Side-chain changes in a minibinder directed at mL53

The target is mL53, a protein of the large mitochondrial ribosomal subunit, from mussels of the family Unionidae. Its site combines a helical face, bearing charged and aromatic side chains, with the adjacent edge of a β-sheet.

Target sequence: MSLKIKQAIGTLLQTFHLRAIKNFKFSFDPYGNNTRSVRDMVFHMHSPRILQTNQNCSMKVNVMSDKSEPRIDITFVDGHKVLFKTENLTTLDILQRLKTFNAEKDPKKDENAAEAVAATKKGKIARKK

Starting binder: DGELRARAHVEDAILHVIFRVGDEPDFRMPFELDPDSISEEEILHKFNVALEIFIELREDQNQ

The two are predicted to dock like this:
């Protein structure tokens, strides 16, 4: 991945928020083709900073075994549903399009509950590696 | 790097895989399970998928 692309992704992630998103579902076969961008999106969207932007957003990862095309299903808070068929989309493509939808559907910015981020923790029994 | 620790638990047909490196905040990924056929093999498969995502993409981020 070129340095310019990494910088563009970082910039988009730095201001990314889930305020307009109700559900985020990732579906891919780990043995299928062209799964890099959906795996990138799983990693980025589960980062603690992004999750804190909307604690009511539901995240689910669906691991498939039938070689189906990788995809991301998003339901926005207004009920609108978007499907990304990620086989031919890069991580940058997906983030750019989501930023546009988020801007259109943002219920307005607030500086709510930023303090709650620091209180999240769950250290329990280690199991496997 | 810090020491990588991983754990997982099942709640309501969701496999929660949690990673921690050193003193960093927990990184959590929820995977759907088939409620009709939850098996040890399925859990291990999805845990390995989560591990590959975390290790591979974390290394890319650190480059």
């Amino acid at each position: 991945m070129s340095l310019k692309i990494k910088q563009a992704i970082g910039t988009l992630l730095q201001t990314f928020h889930l305020r307009a998103i109700k559900n985020f579902k990732f579906s891919f076969d780990p043995y299928g083709n062209n799964t890099r961008s959906v795996r990138d999106m799983v990693f980025h969207m589960h980062s603690p900073r992004i999750l804190q932007t909307n604690q009511n957003c539901s995240m689910k990862v669906n691991v498939m075994s039938d070689k189906s095309e990788p995809r991301i299903d998003i339901t926005f808070v207004d009920g609108h549903k978007v499907l990304f068929k990620t086989e031919n989309l890069t991580t940058l493509d997906i983030l750019q399009r989501l930023k546009t939808f988020n801007a259109e559907k943002d219920p307005k910015k607030d500086e709510n509950a930023a303090e709650a981020v620091a209180a999240t923790k769950k250290g329990k029994i280690a199991r496997k590696k | 790097d810090g020491e990588l620790r991983a754990r997982a638990h099942v709640e309501d047909a969701i496999l929660h895989v949690i990673f921690r490196v050193g003193d960093e905040p927990d990184f959590r990924m929820p995977f759907e399970l088939d409620p009709d056929s939850i098996s040890e093999e399925e859990i291990l498969h999805k845990f390995n998928v989560a591990l590959e995502i975390f290790i591979e993409l974390r290394e890319d981020q650190n480059q």

The 63-residue binder pairs its third strand with the target's sheet at V61, while its helix lies across the target's R36, R39 and F43. Every structure and every effect on binding described here comes from computation, not experiment. Each round makes swaps in the best binder so far, called the baseline.

Carrying F to L at position 27, P to G at 30 and Q to T at 61, the binder is predicted to bind far worse than the baseline. No reliable pose emerges. The binder's F27 lay against the target's F43, H46 and S47, its P30 against H46 and M59, and its Q61 hydrogen-bonded to H44. All three replacements are smaller, and glycine may also loosen the pairing strand.

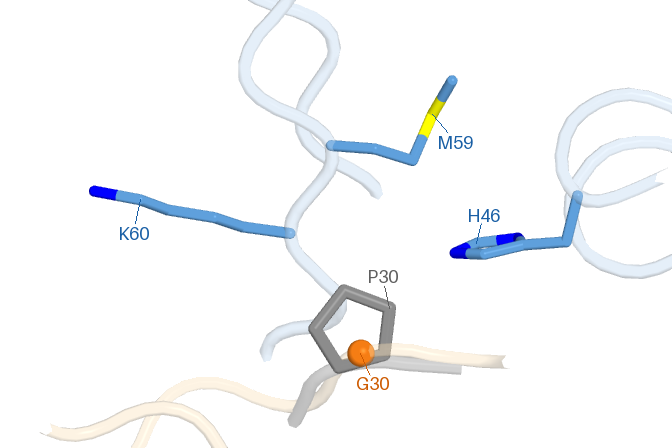
P to G at position 30 beside the target's H46, M59 and K60, with the old side chain gray, the new orange and target residues blue. Here and below, any dashes link polar atoms that lie close in one sampled model; the text counts only contacts that most of the models share.

The next variant has R to N at position 7 and L to I at 44. It is predicted to be much the weaker binder, with no dependable pose. Neither original residue touches the target consistently, so contacts do not explain the result.

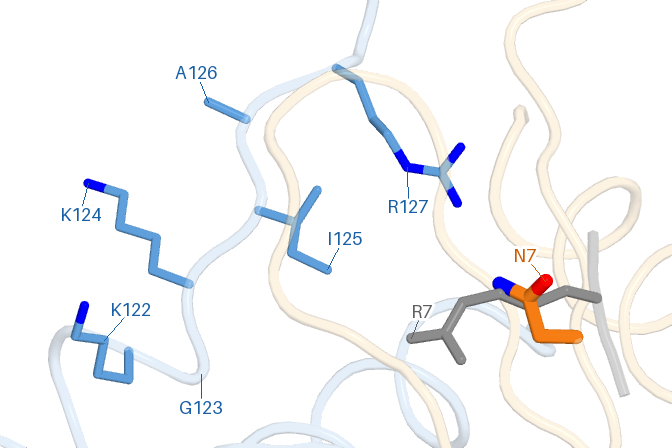
R to N at position 7, with target residues K122 to R127.

Should R to N at position 5, R to E at 28 and K to Y at 46 be made, predicted recognition deteriorates sharply. The binder's R5 had no stable contact, its R28 grazed the target's H46, and its K46 rested on the target's V63. Tyrosine might crowd that spot, but the variant cannot be placed confidently.

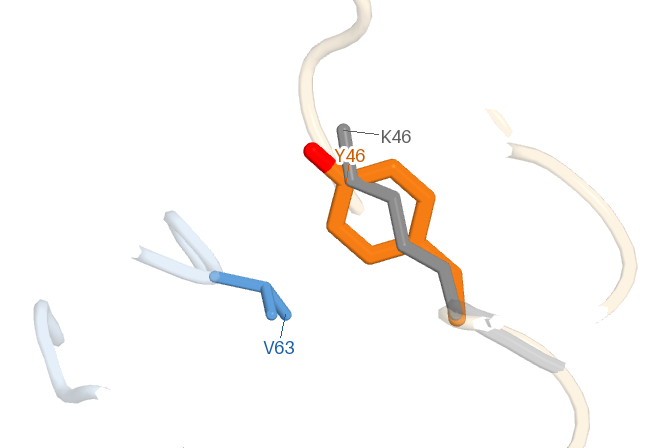
K to Y at position 46, overlaid on the earlier pose, near the target's V63.

If you swap A to Q at position 6, R to F at 28 and M to I at 29, modelled binding drops steeply. The pose is again uncertain. Of these binder residues only M29 had substantial contacts, with the target's V42 and H46, which a shorter, branched isoleucine may struggle to reach.

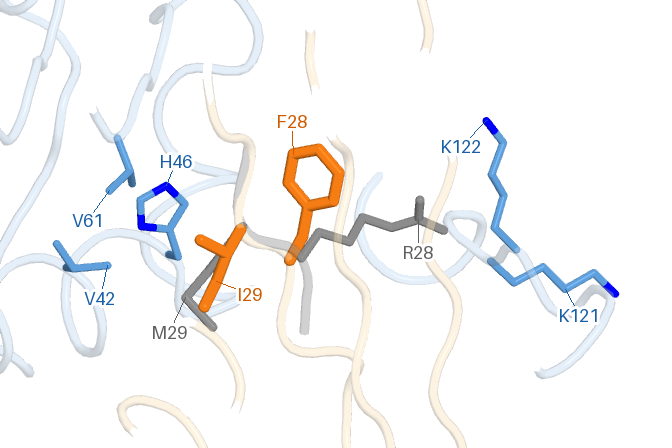
M to I at position 29 and R to F at 28, overlaid on the earlier pose, with the target's V42, H46 and V61.

The following round concerns R to S at position 20, H to K at 45 and L to I at 57: predicted binding roughly holds. Position 20 stays off the interface. The binder's K45 only brushes the target's Y31 and nearby residues, where histidine had packed against Y31. Its I57 keeps the target's R39, D40 and F43 but lets go of R36, and its M29 loses both contacts. These contacts appear dispensable here, and the baseline stays.

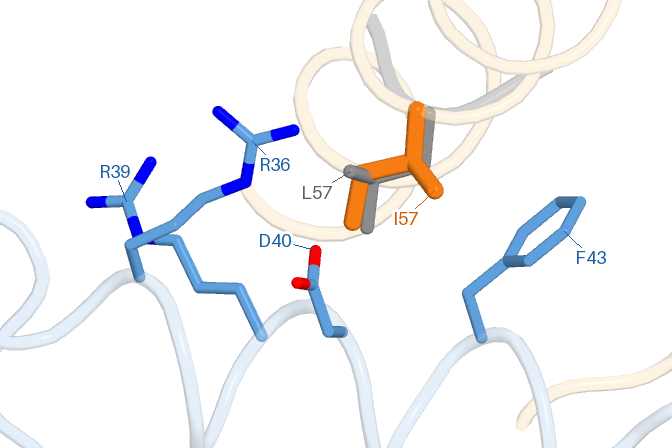
L to I at position 57, with the target's R36, R39, D40 and F43.

With F to Y at position 27 and L to G at 57, the binder is expected to bind far better. Tyrosine retains the ring's contacts with the target's F43, H46 and S47 and adds hydrogen bonds to the target backbone at V42 and F43. Glycine gives up leucine's packing and just skims F43, while the binder's E56 now lies against the target's R36. The hydroxyl may anchor the ring, and removing leucine may relieve a charged patch, but neither swap is tested alone. Both enter the baseline.

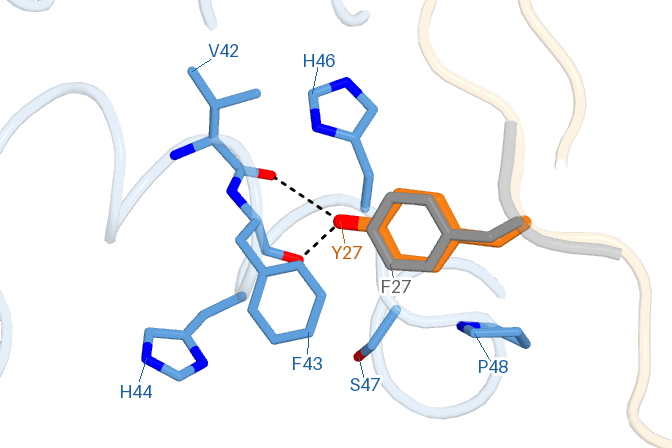
F to Y at position 27, with the target's V42, F43, H46 and S47.

A variant with F to M at position 54, E to P at 56 and Q to I at 61 is built from this baseline. It is computed to be far weaker and has no trustworthy pose. The binder's F54 and Q61 both touched the target's F43, and its E56 formed salt bridges with R36 and R39. Proline removes that charge and probably distorts the helix.

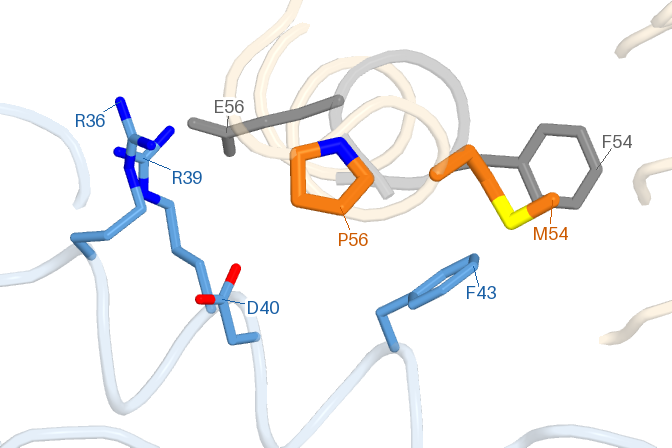
E to P at position 56 and F to M at 54, with the target's R36, R39, D40 and F43.

Should A to G at position 8, P to M at 30 and R to L at 58 be introduced, predicted recognition improves. Position 8 makes no lasting contact, and the binder's L58 touches the target's F43 more lightly than arginine did. The binder's M30 keeps proline's contacts with the target's M59 and V61, and trades packing on H46 for a hydrogen bond from its own backbone. Unlike proline, methionine has an amide hydrogen to donate, a plausible source of the gain. All three swaps are carried forward.

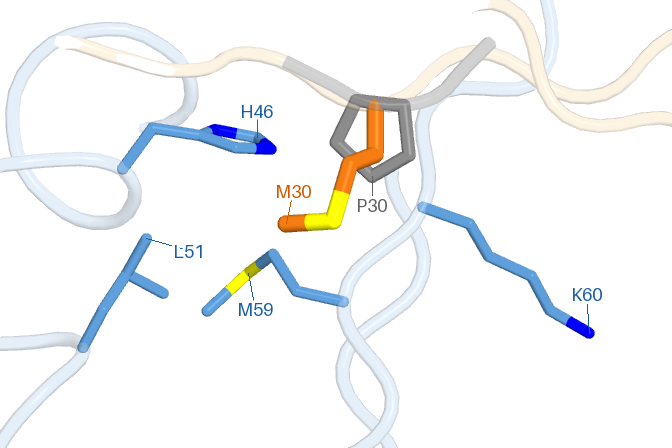
P to M at position 30, with the target's H46, L51, M59 and K60.

If you make H to Y at position 9 and M to P at 30, predicted binding goes down. Position 9 remains out of steady contact. Proline preserves strand pairing but forfeits the bond to the target's H46, consistent with a need for the amide hydrogen. The binder's Y27 also loses its hydrogen bond to the target's F43, and its E56 the salt bridge to R36.

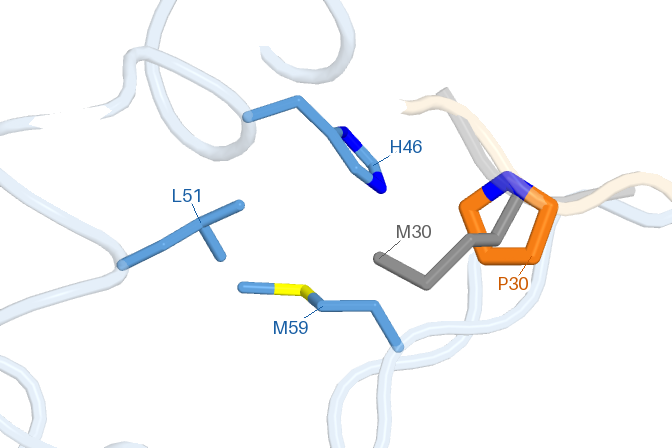
M to P at position 30, with the target's H46, L51 and M59.

Next come F to M at position 31, E to D at 32 and E to Y at 56: modelled binding worsens greatly. No convincing pose is found. The binder's F31 covered the target's V61 and V63, and its E32 bridged to K25 and K60. Aspartate may be too short for those lysines, and tyrosine offers the target's arginines no negative charge.

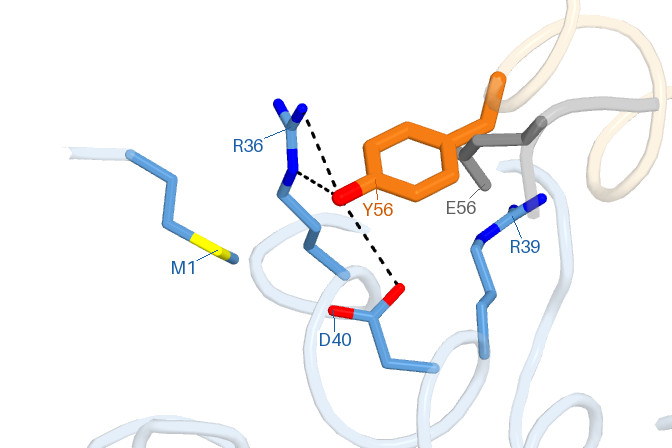
E to Y at position 56, with the target's R36, R39 and D40.

Carrying Y to R at position 27, K to R at 46 and E to M at 56, the binder is predicted to bind far worse. Its R27 touches the target's F43 and P48 but loses H46, S47 and the hydrogen bond. Its M56 lies against the target's R36, R39 and D40 without forming salt bridges. New bonds, from the binder's R46 to the target's V63 backbone and from its E52 to R39, apparently cannot compensate.

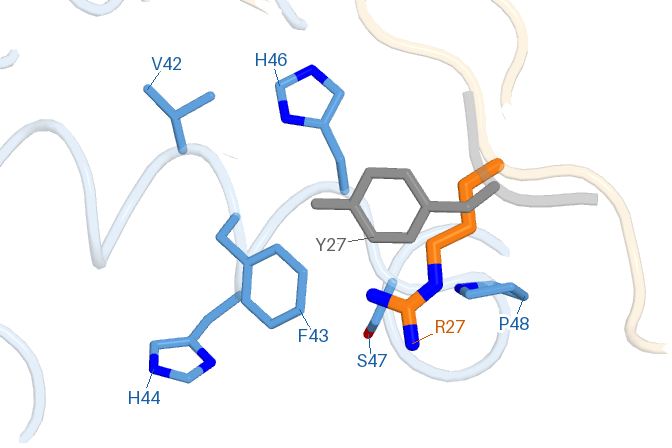
Y to R at position 27, with the target's F43, H46, S47 and P48.

Another variant combines M to K at position 29, E to Q at 32 and Q to G at 61. It is expected to be much weaker, and its placement is unreliable. Lysine brings charge to where the binder's M29 met the target's H46, glutamine cannot form salt bridges with the target's lysines, and glycine removes a side chain from its F43. Any of these could contribute.

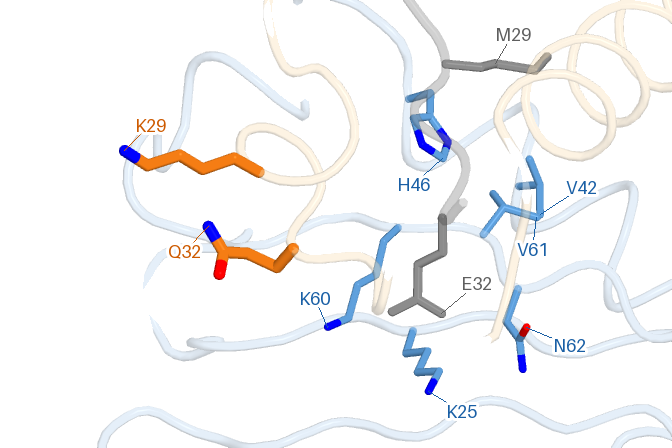
E to Q at position 32 and M to K at 29, overlaid on the earlier pose, with the target's K25, H46 and K60.

Should R to T at position 5 and M to P at 30 be made, predicted recognition declines. Position 5 has no stable contact either way. Proline packs against the target's H46 but again cannot hydrogen-bond to it, and the binder's E56 again loses its bridge to R36. Two similar results with different accompanying swaps point to position 30 as the likely cause.

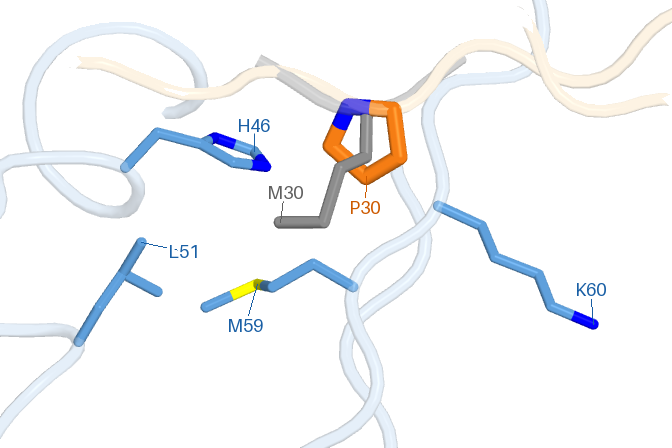
M to P at position 30, with the target's H46, L51, M59 and K60.

If you introduce Y to R at position 27, E to K at 32 and D to E at 60, computed binding falls. The binder's R27 keeps a hydrogen bond to the target's F43 backbone this time, but loses H46. Its K32 retains strand pairing without the salt bridges, and presumably repels the target's K25 and K60. Its E60 preserves aspartate's bonds to the target's K6 and R36, making it the least likely culprit.

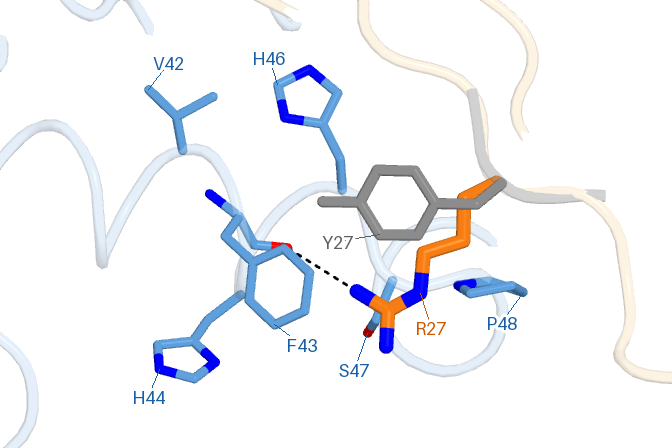
Y to R at position 27, with the target's F43, H46, S47 and P48.

For L to R at position 44 and L to W at 58, predicted binding worsens. Position 44 remains away from the interface. Tryptophan presses more fully against the target's F43 than leucine did, yet the binder's Y27 loses its hydrogen bond to that residue. The larger ring may disturb this arrangement.

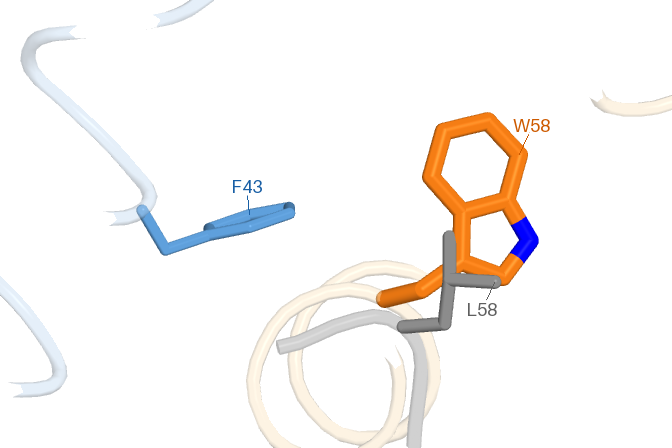
L to W at position 58, with the target's F43.

With F to K at position 31, I to L at 53 and D to W at 60, the binder is predicted to bind far worse. No pose is secure. Lysine puts a charge against the target's V61 and V63, and tryptophan removes a salt bridge to its R36. Leucine reshapes the side chain nestled among the target's F28, R39, V42 and F43. Their separate effects are unknown.

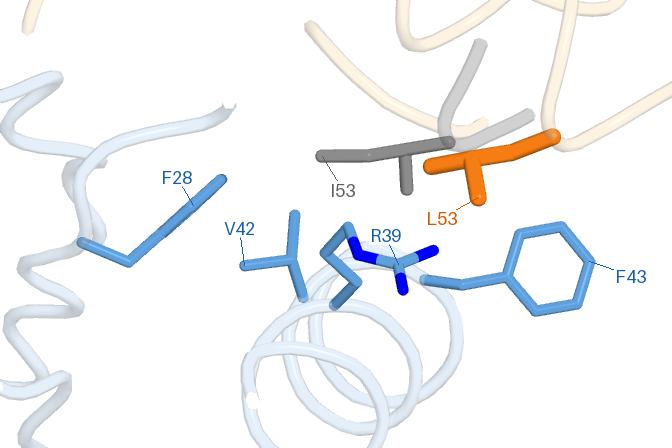
I to L at position 53, overlaid on the earlier pose, with the target's F28, R39, V42 and F43.

The best design overall is the baseline from round eight, which differs from the start at G8, Y27, M30, G57 and L58. It has a confidently modelled interface and far better predicted binding than the starting binder.

Final binder: DGELRARGHVEDAILHVIFRVGDEPDYRMMFELDPDSISEEEILHKFNVALEIFIEGLEDQNQ

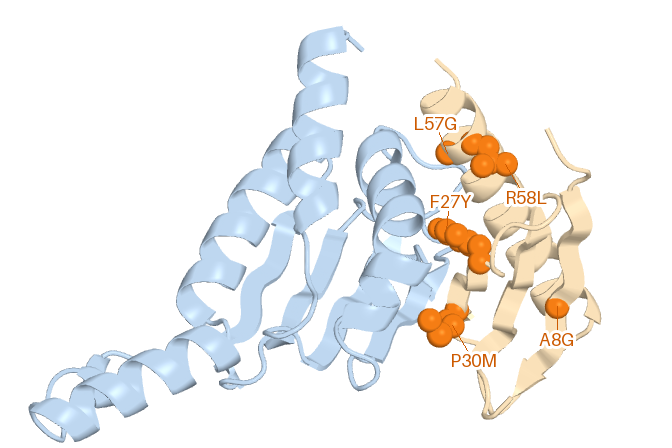
The final complex, with the target pale blue, the binder pale orange and side chains that differ from the start as orange spheres.

For this target, the predictions favor a binder strand paired with the target's V61. On that strand, they favor tyrosine at position 27, for packing and hydrogen bonding at the target's F43, and a residue such as methionine at 30, whose backbone can bond to the target's H46. The binder's F31, V49, I53 and F54 supply hydrophobic contacts, while acids at 32, 56 and 60 meet the target's K25, K60, R36 and R39. Position 57 can do without a side chain. Proline at 30 is the best-supported choice to avoid. Arginine at 27, tryptophan at 58, loss of the acids and changes to F31 also accompany weaker predicted binding, though each is seen only alongside other swaps.